Editing a minibinder against a MazG pyrophosphohydrolase

The target is a MazG nucleotide pyrophosphohydrolase from the unclassified Microgenomates group, possibly a single domain of it: MNFEEFLEKARNIKEQYAQLNIVKGEQRWGYVNRTEALVGDVGDLMKMVMAKAGYREFPDLEKNLRHELVDCLWAIFVISDELGIRLENEVTPWLAEMQDKIIKEKQKTSK

The starting design is a 73-residue minibinder: SKERRLEVERQMFETMGKYLGKLGAVVEKIVAVHGSAENKFYHRLYDETLDEYRREIKGLRKELAEAQREEAQ

The site is mostly helical, running from the target's V32 to M50. It mixes greasy residues (V32, V39, M46, M50) with charged ones (E36, D41, D44, K47) and the glycines G40 and G43. Target loops add Q27 and W29 at one end and G54, Y55 and R56 at the other. The binder lays two helices along this surface.

Every structure and binding effect here is a computed prediction, with no measurement behind it. Each design edits the best one so far, called the baseline, and is compared with it.

The first design, Y46L, weakens the modelled interaction. The binder's tyrosine, on its second helix, lies against the target's G43, M46, K47 and M50 and hydrogen bonds to the backbone of G43. With leucine, the complex cannot be placed reliably. Leucine has neither the broad ring nor the hydroxyl, and probably cannot span this patch.

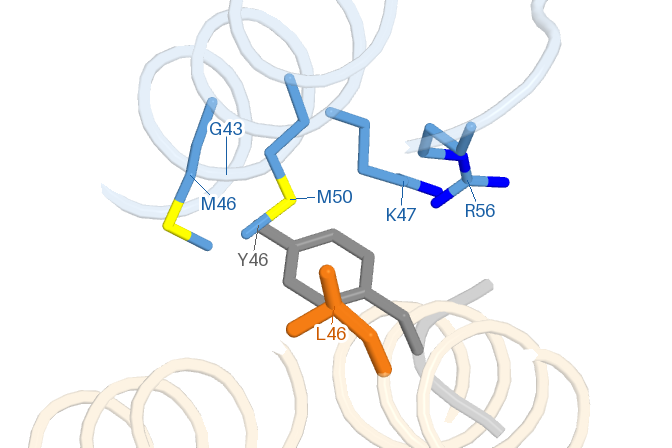
Y46L beside the target's G43, M46, K47 and M50, with the old side chain gray, the new one orange and target residues blue. The close-ups each come from a single predicted structure, whose polar contacts are dashed; the text follows the consensus of the predictions, so the two can differ.

With L50F, the modelled interaction is weaker. The binder's leucine rests on the target's G43 and D44, and phenylalanine reaches G40 as well. However, the binder's Y46 stops packing on G43, and its R54 loses a salt bridge to the target's D41. The larger ring may gain surface by crowding its neighbours.

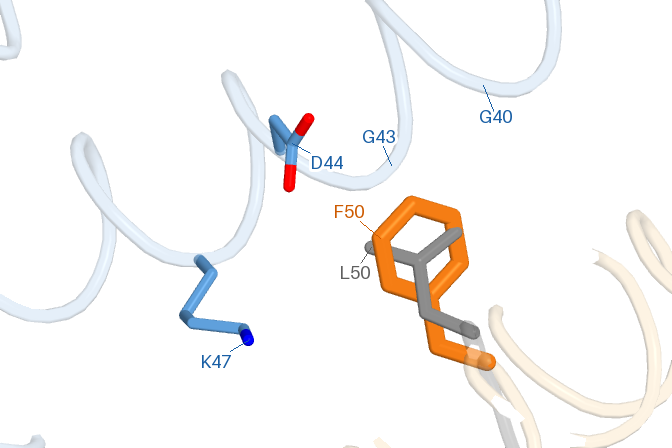
L50F with the target's G40, G43, D44 and K47.

M12R/D47E makes the modelled interaction much weaker. In the baseline, the binder's M12 packs on the target's V32 and E36, while its D47 forms salt bridges with the target's K47 and R56. The edited binder has no dependable position on the target, and this design alone cannot apportion the loss.

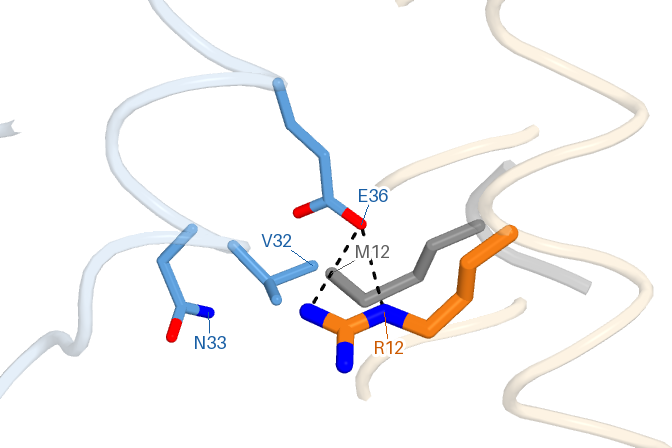
M12R near the target's V32, N33 and E36.

D47E by itself gives a weaker modelled interaction, again with an uncertain placement. Glutamate keeps the charge but adds a carbon, so the salt bridges to the target's K47 and R56 may depend on aspartate's shorter reach. The previous pair fared worse still, suggesting that M12R adds a cost, perhaps by putting a charge against the target's V32.

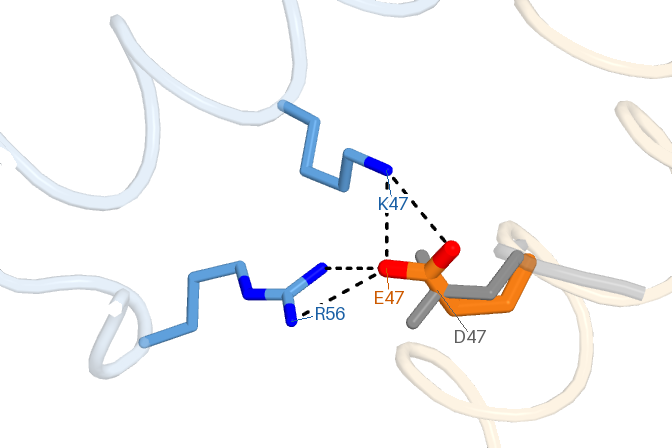
D47E with the target's K47 and R56.

Next is N39L/H43N, and the modelled interaction gets much stronger. The binder's N39 has no consistent partner, whereas leucine grazes the target's Y55. Asparagine at 43 does what histidine did, hydrogen bonding to the backbone of Y55 and packing on the target's R56. Farther away, the binder's R61 gains packing on the target's E36. These small shifts do not readily explain so large a gain, and neither edit can be credited alone. Both go into the new baseline.

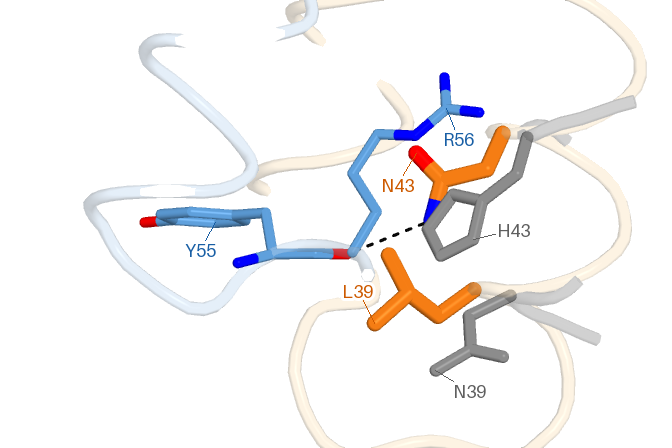
N39L and H43N by the target's Y55 and R56.

V31Y/H34L leaves the modelled interaction far weaker. Both binder positions touch the target's Y55 before and after, but H34, in the binder's loop, also hydrogen bonds to the backbone of the target's G54, which a leucine side chain cannot do. The binder's M12, V27 and Y46 also lose packing on the target's V32, M50 and G43, respectively. Either edit might be shifting how the binder sits.

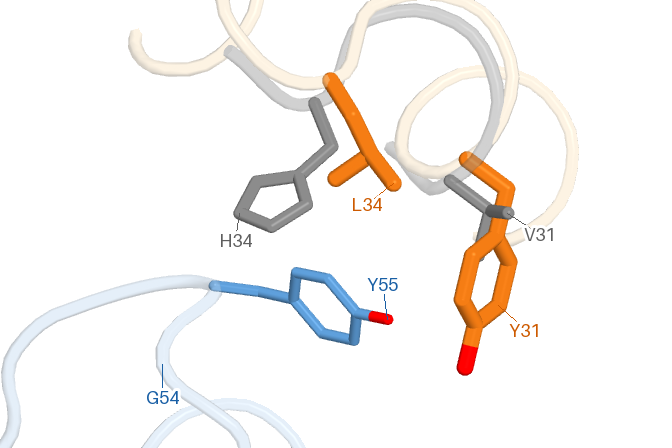
V31Y and H34L by the target's G54 and Y55.

M16L sharply weakens the modelled interaction. Methionine reaches from the binder's first helix across the target's T35, E36 and V39, and with leucine no trustworthy arrangement emerges. Both are hydrophobic, so shape is the likely issue: methionine is slender and flexible, while leucine is shorter and branched.

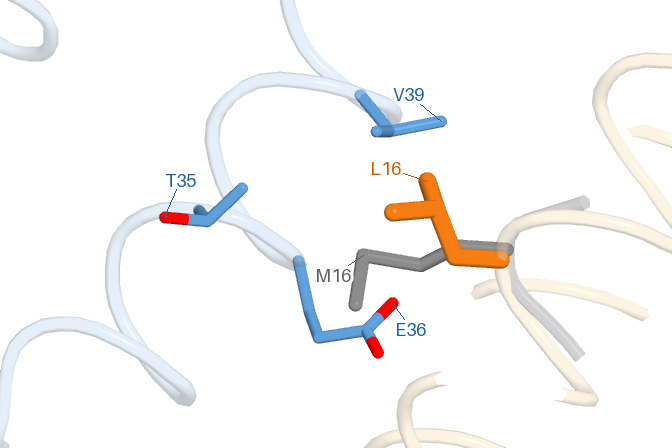
M16L with the target's T35, E36 and V39.

With H34N/E38D, the modelled interaction stays about the same. Asparagine keeps the binder's contact with the target's Y55 but drops the hydrogen bond to G54, and position 38 has no regular target contact with either acid. That bond therefore looks dispensable, and its loss alone is unlikely to explain V31Y/H34L. The baseline stays as it is.

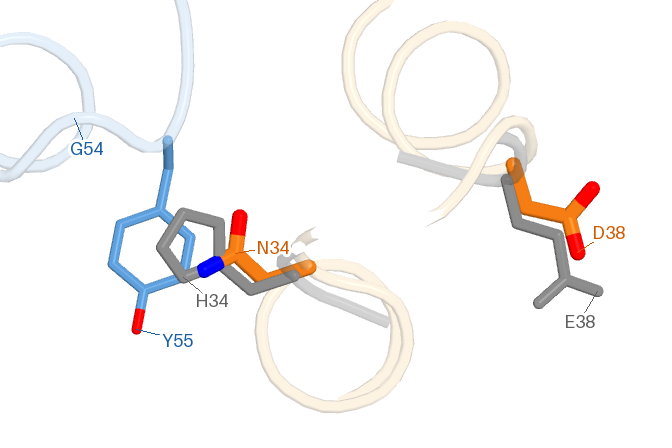
H34N and E38D, shown with the target's G54 and Y55.

L64W/Q68L also leaves the modelled interaction essentially unchanged. Late in the binder's second helix, tryptophan turns a faint touch on the target's N33 into proper packing, and leucine does likewise on the target's Q27. Meanwhile the binder's R61 picks up N33 but gives up its packing and salt bridge with the target's E36. Gains and losses may cancel, and neither edit is kept.

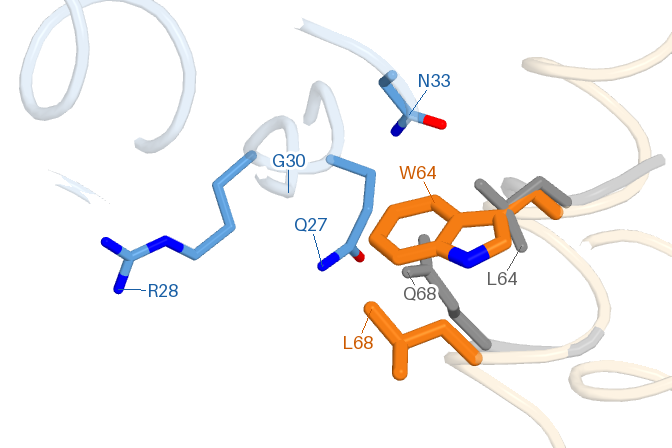
L64W and Q68L near the target's Q27, R28, G30 and N33.

The modelled interaction weakens with L50I. Isoleucine holds on to the target's G43 but loses D44, and new contacts from the binder's Y19 and L23 to the target's V39 and M46 do not make up the difference. Since phenylalanine also fared worse, this spot seems to suit leucine's particular shape, with its branch set farther from the backbone than isoleucine's.

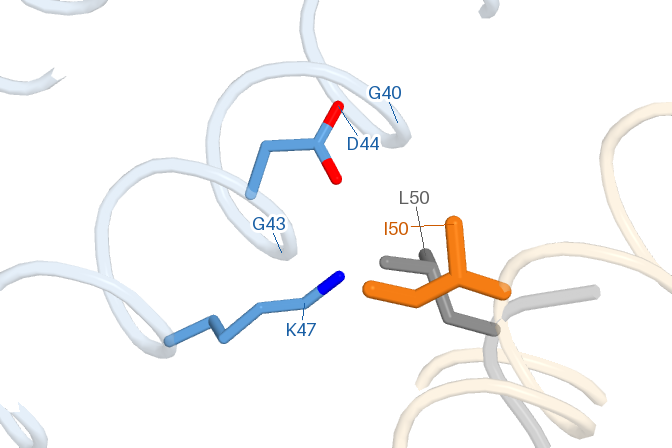
L50I with the target's G40, G43, D44 and K47.

E9N produces a much weaker modelled interaction. Old and new side chains, early in the binder's first helix, only brush the target's V32, and the distant binder residue R61 loses packing on the target's E36. The contacts do not explain a drop this large. Asparagine is a poorer helix former than glutamate, which might contribute.

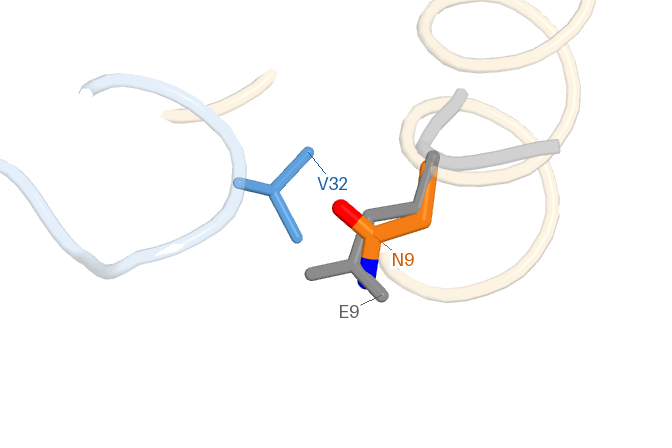
E9N beside the target's V32.

Under Y46G, the modelled interaction becomes far weaker and the binder's placement is unreliable. Glycine removes the whole side chain that covered the target's G43, M46, K47 and M50, and it tends to loosen helices too. Leucine cost less at this position, consistent with a patch that needs filling and is best filled by tyrosine among those tried.

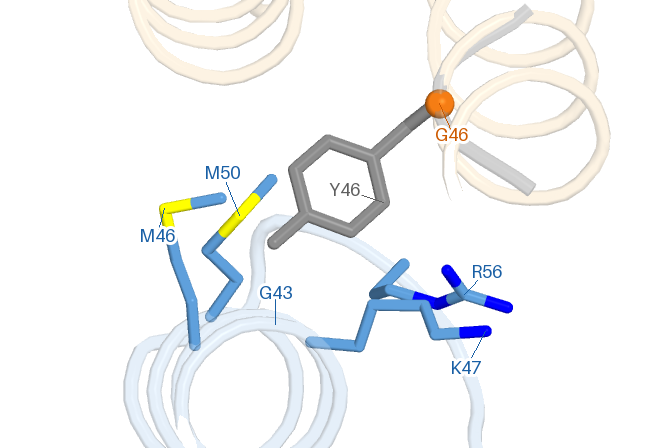
Y46G with the target's G43, M46, K47 and M50.

L64Y strengthens the modelled interaction. Where the binder's leucine only skims the target's N33, tyrosine packs on both N33 and V32. The binder's R61 loses packing on the target's E36 but keeps the salt bridge. Tryptophan, tried alongside Q68L, did not reach V32 and came with the loss of that bridge, so the fit of the ring probably matters more than bulk. L64Y joins N39L/H43N in the baseline.

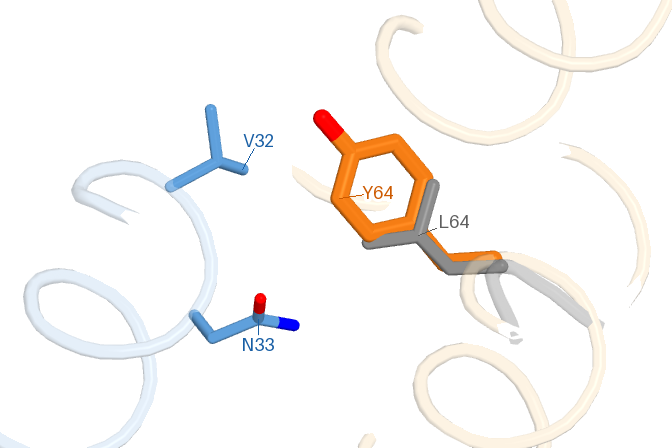
L64Y with the target's V32 and N33.

R54N makes the modelled interaction weaker. The binder's arginine packs on the target's G40, hydrogen bonds to its backbone and forms a salt bridge with the target's D44. Asparagine, short and neutral, hardly reaches G40. This acidic stretch appears to call for a long, positive side chain.

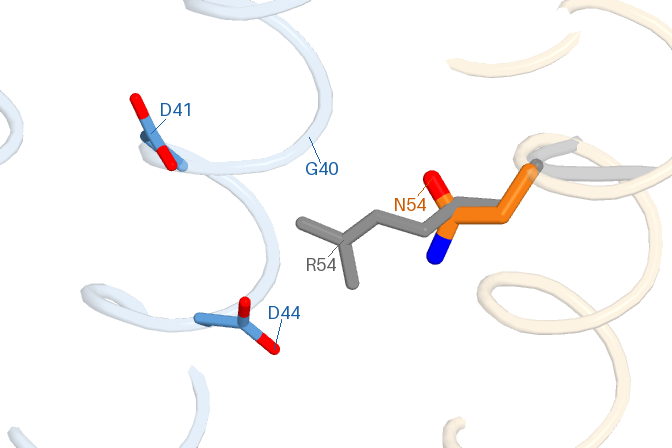
R54N facing the target's G40, D41 and D44.

For E9Y/R54D, the modelled interaction is much weaker. Tyrosine packs on the target's V32, as E9 does in the current baseline. Aspartate gives up arginine's bonds and puts a negative charge near the target's D41 and D44. The binder's M12 and Y53 gain packing on the target's E36, but its R61 loses the salt bridge there and its Y64 leaves V32. Charge repulsion could explain a steeper fall than with R54N, though E9Y may share the blame.

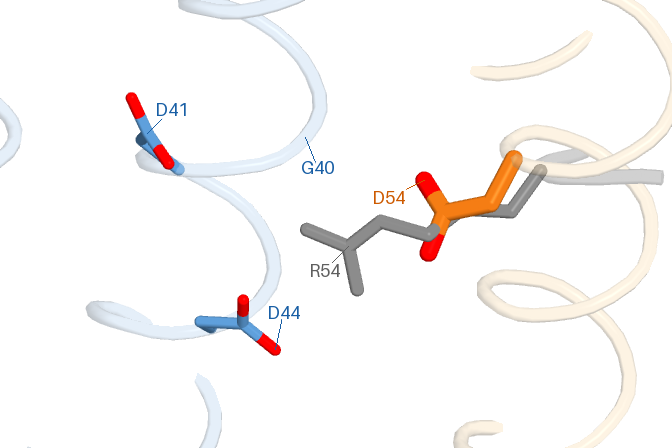
R54D facing the target's G40, D41 and D44.

F13H/Y64F greatly weakens the modelled interaction, leaving no clear picture of the complex. In the baseline, both binder rings lie on the target's V32, and Y64 also covers N33. One edit makes a greasy ring smaller and more polar, and the other removes a hydroxyl. Either or both could be responsible.

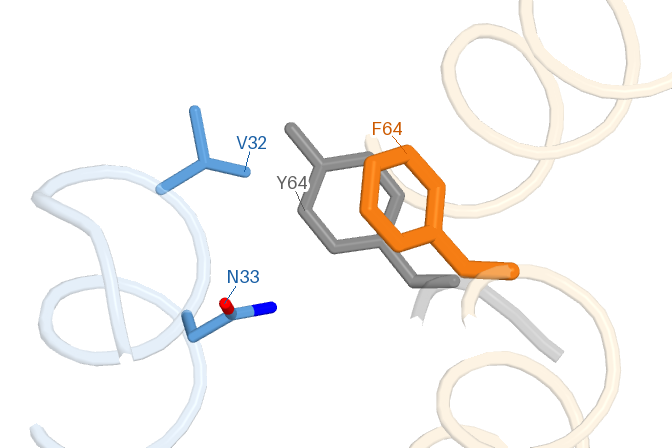
Y64F with the target's V32 and N33.

With V31I/R61V, the modelled interaction comes out far weaker. Binder position 31 has only a glancing contact with the target's Y55 either way. Valine at 61 keeps the target's W29 and adds N33, but cannot form arginine's salt bridge with E36. The first helix's contacts shift too: the binder's M12 gains N33 and E36, its E9 leaves V32, and its M16 loses T35 and E36. L64W/Q68L lost the same bridge without a net penalty, so the wider rearrangement may matter, and the two edits cannot be separated.

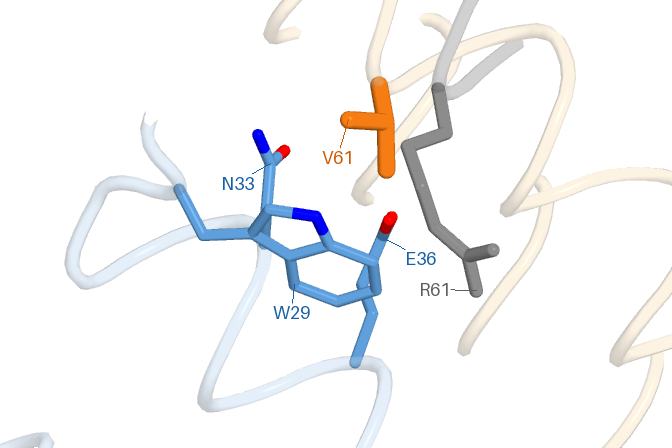
R61V with the target's W29, N33 and E36.

The best design overall carries N39L/H43N/L64Y, and its modelled interaction is much stronger than the starting design's, with a confidently predicted interface: SKERRLEVERQMFETMGKYLGKLGAVVEKIVAVHGSAELKFYNRLYDETLDEYRREIKGLRKEYAEAQREEAQ

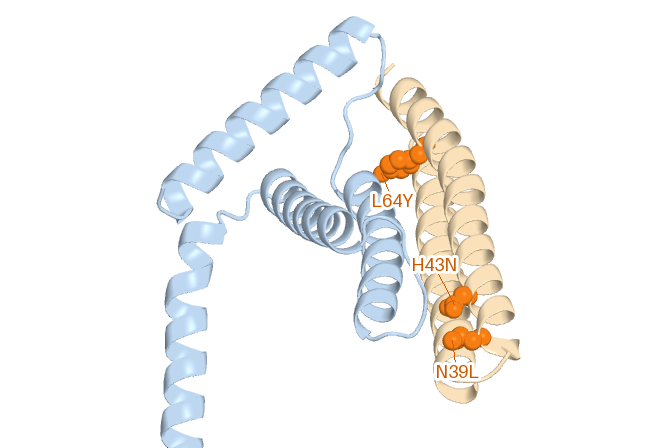
The final complex, with the target pale blue, the binder pale orange and side chains that differ from the start as orange spheres.

For this target, the predictions favor a binder whose second helix holds a tyrosine at 46 over the target's G43, K47 and M50, and a leucine at 50 against G43 and D44. Around them, they favor opposite charges of the right length: the binder's short D47 for the target's K47 and R56, and its long R54 for D44. The binder's R61, facing E36, seems worth keeping on less direct evidence.

On the first helix, the predictions favor a flexible methionine at 16 across the target's T35, E36 and V39. The target's V32 is best covered by the binder's M12, F13 and a tyrosine at 64. Near the target's Y55 and R56, leucine at 39 and asparagine at 43 are favored as a pair, while the binder's positions 34 and 38 tolerate a modest polar swap.

The predictions argue against shrinking the binder's Y46, shortening or reversing the charge of its R54, and replacing its E9 with asparagine. They also warn against assuming that similar residues are interchangeable, since D47E, M16L and L50I each weaken the modelled interaction.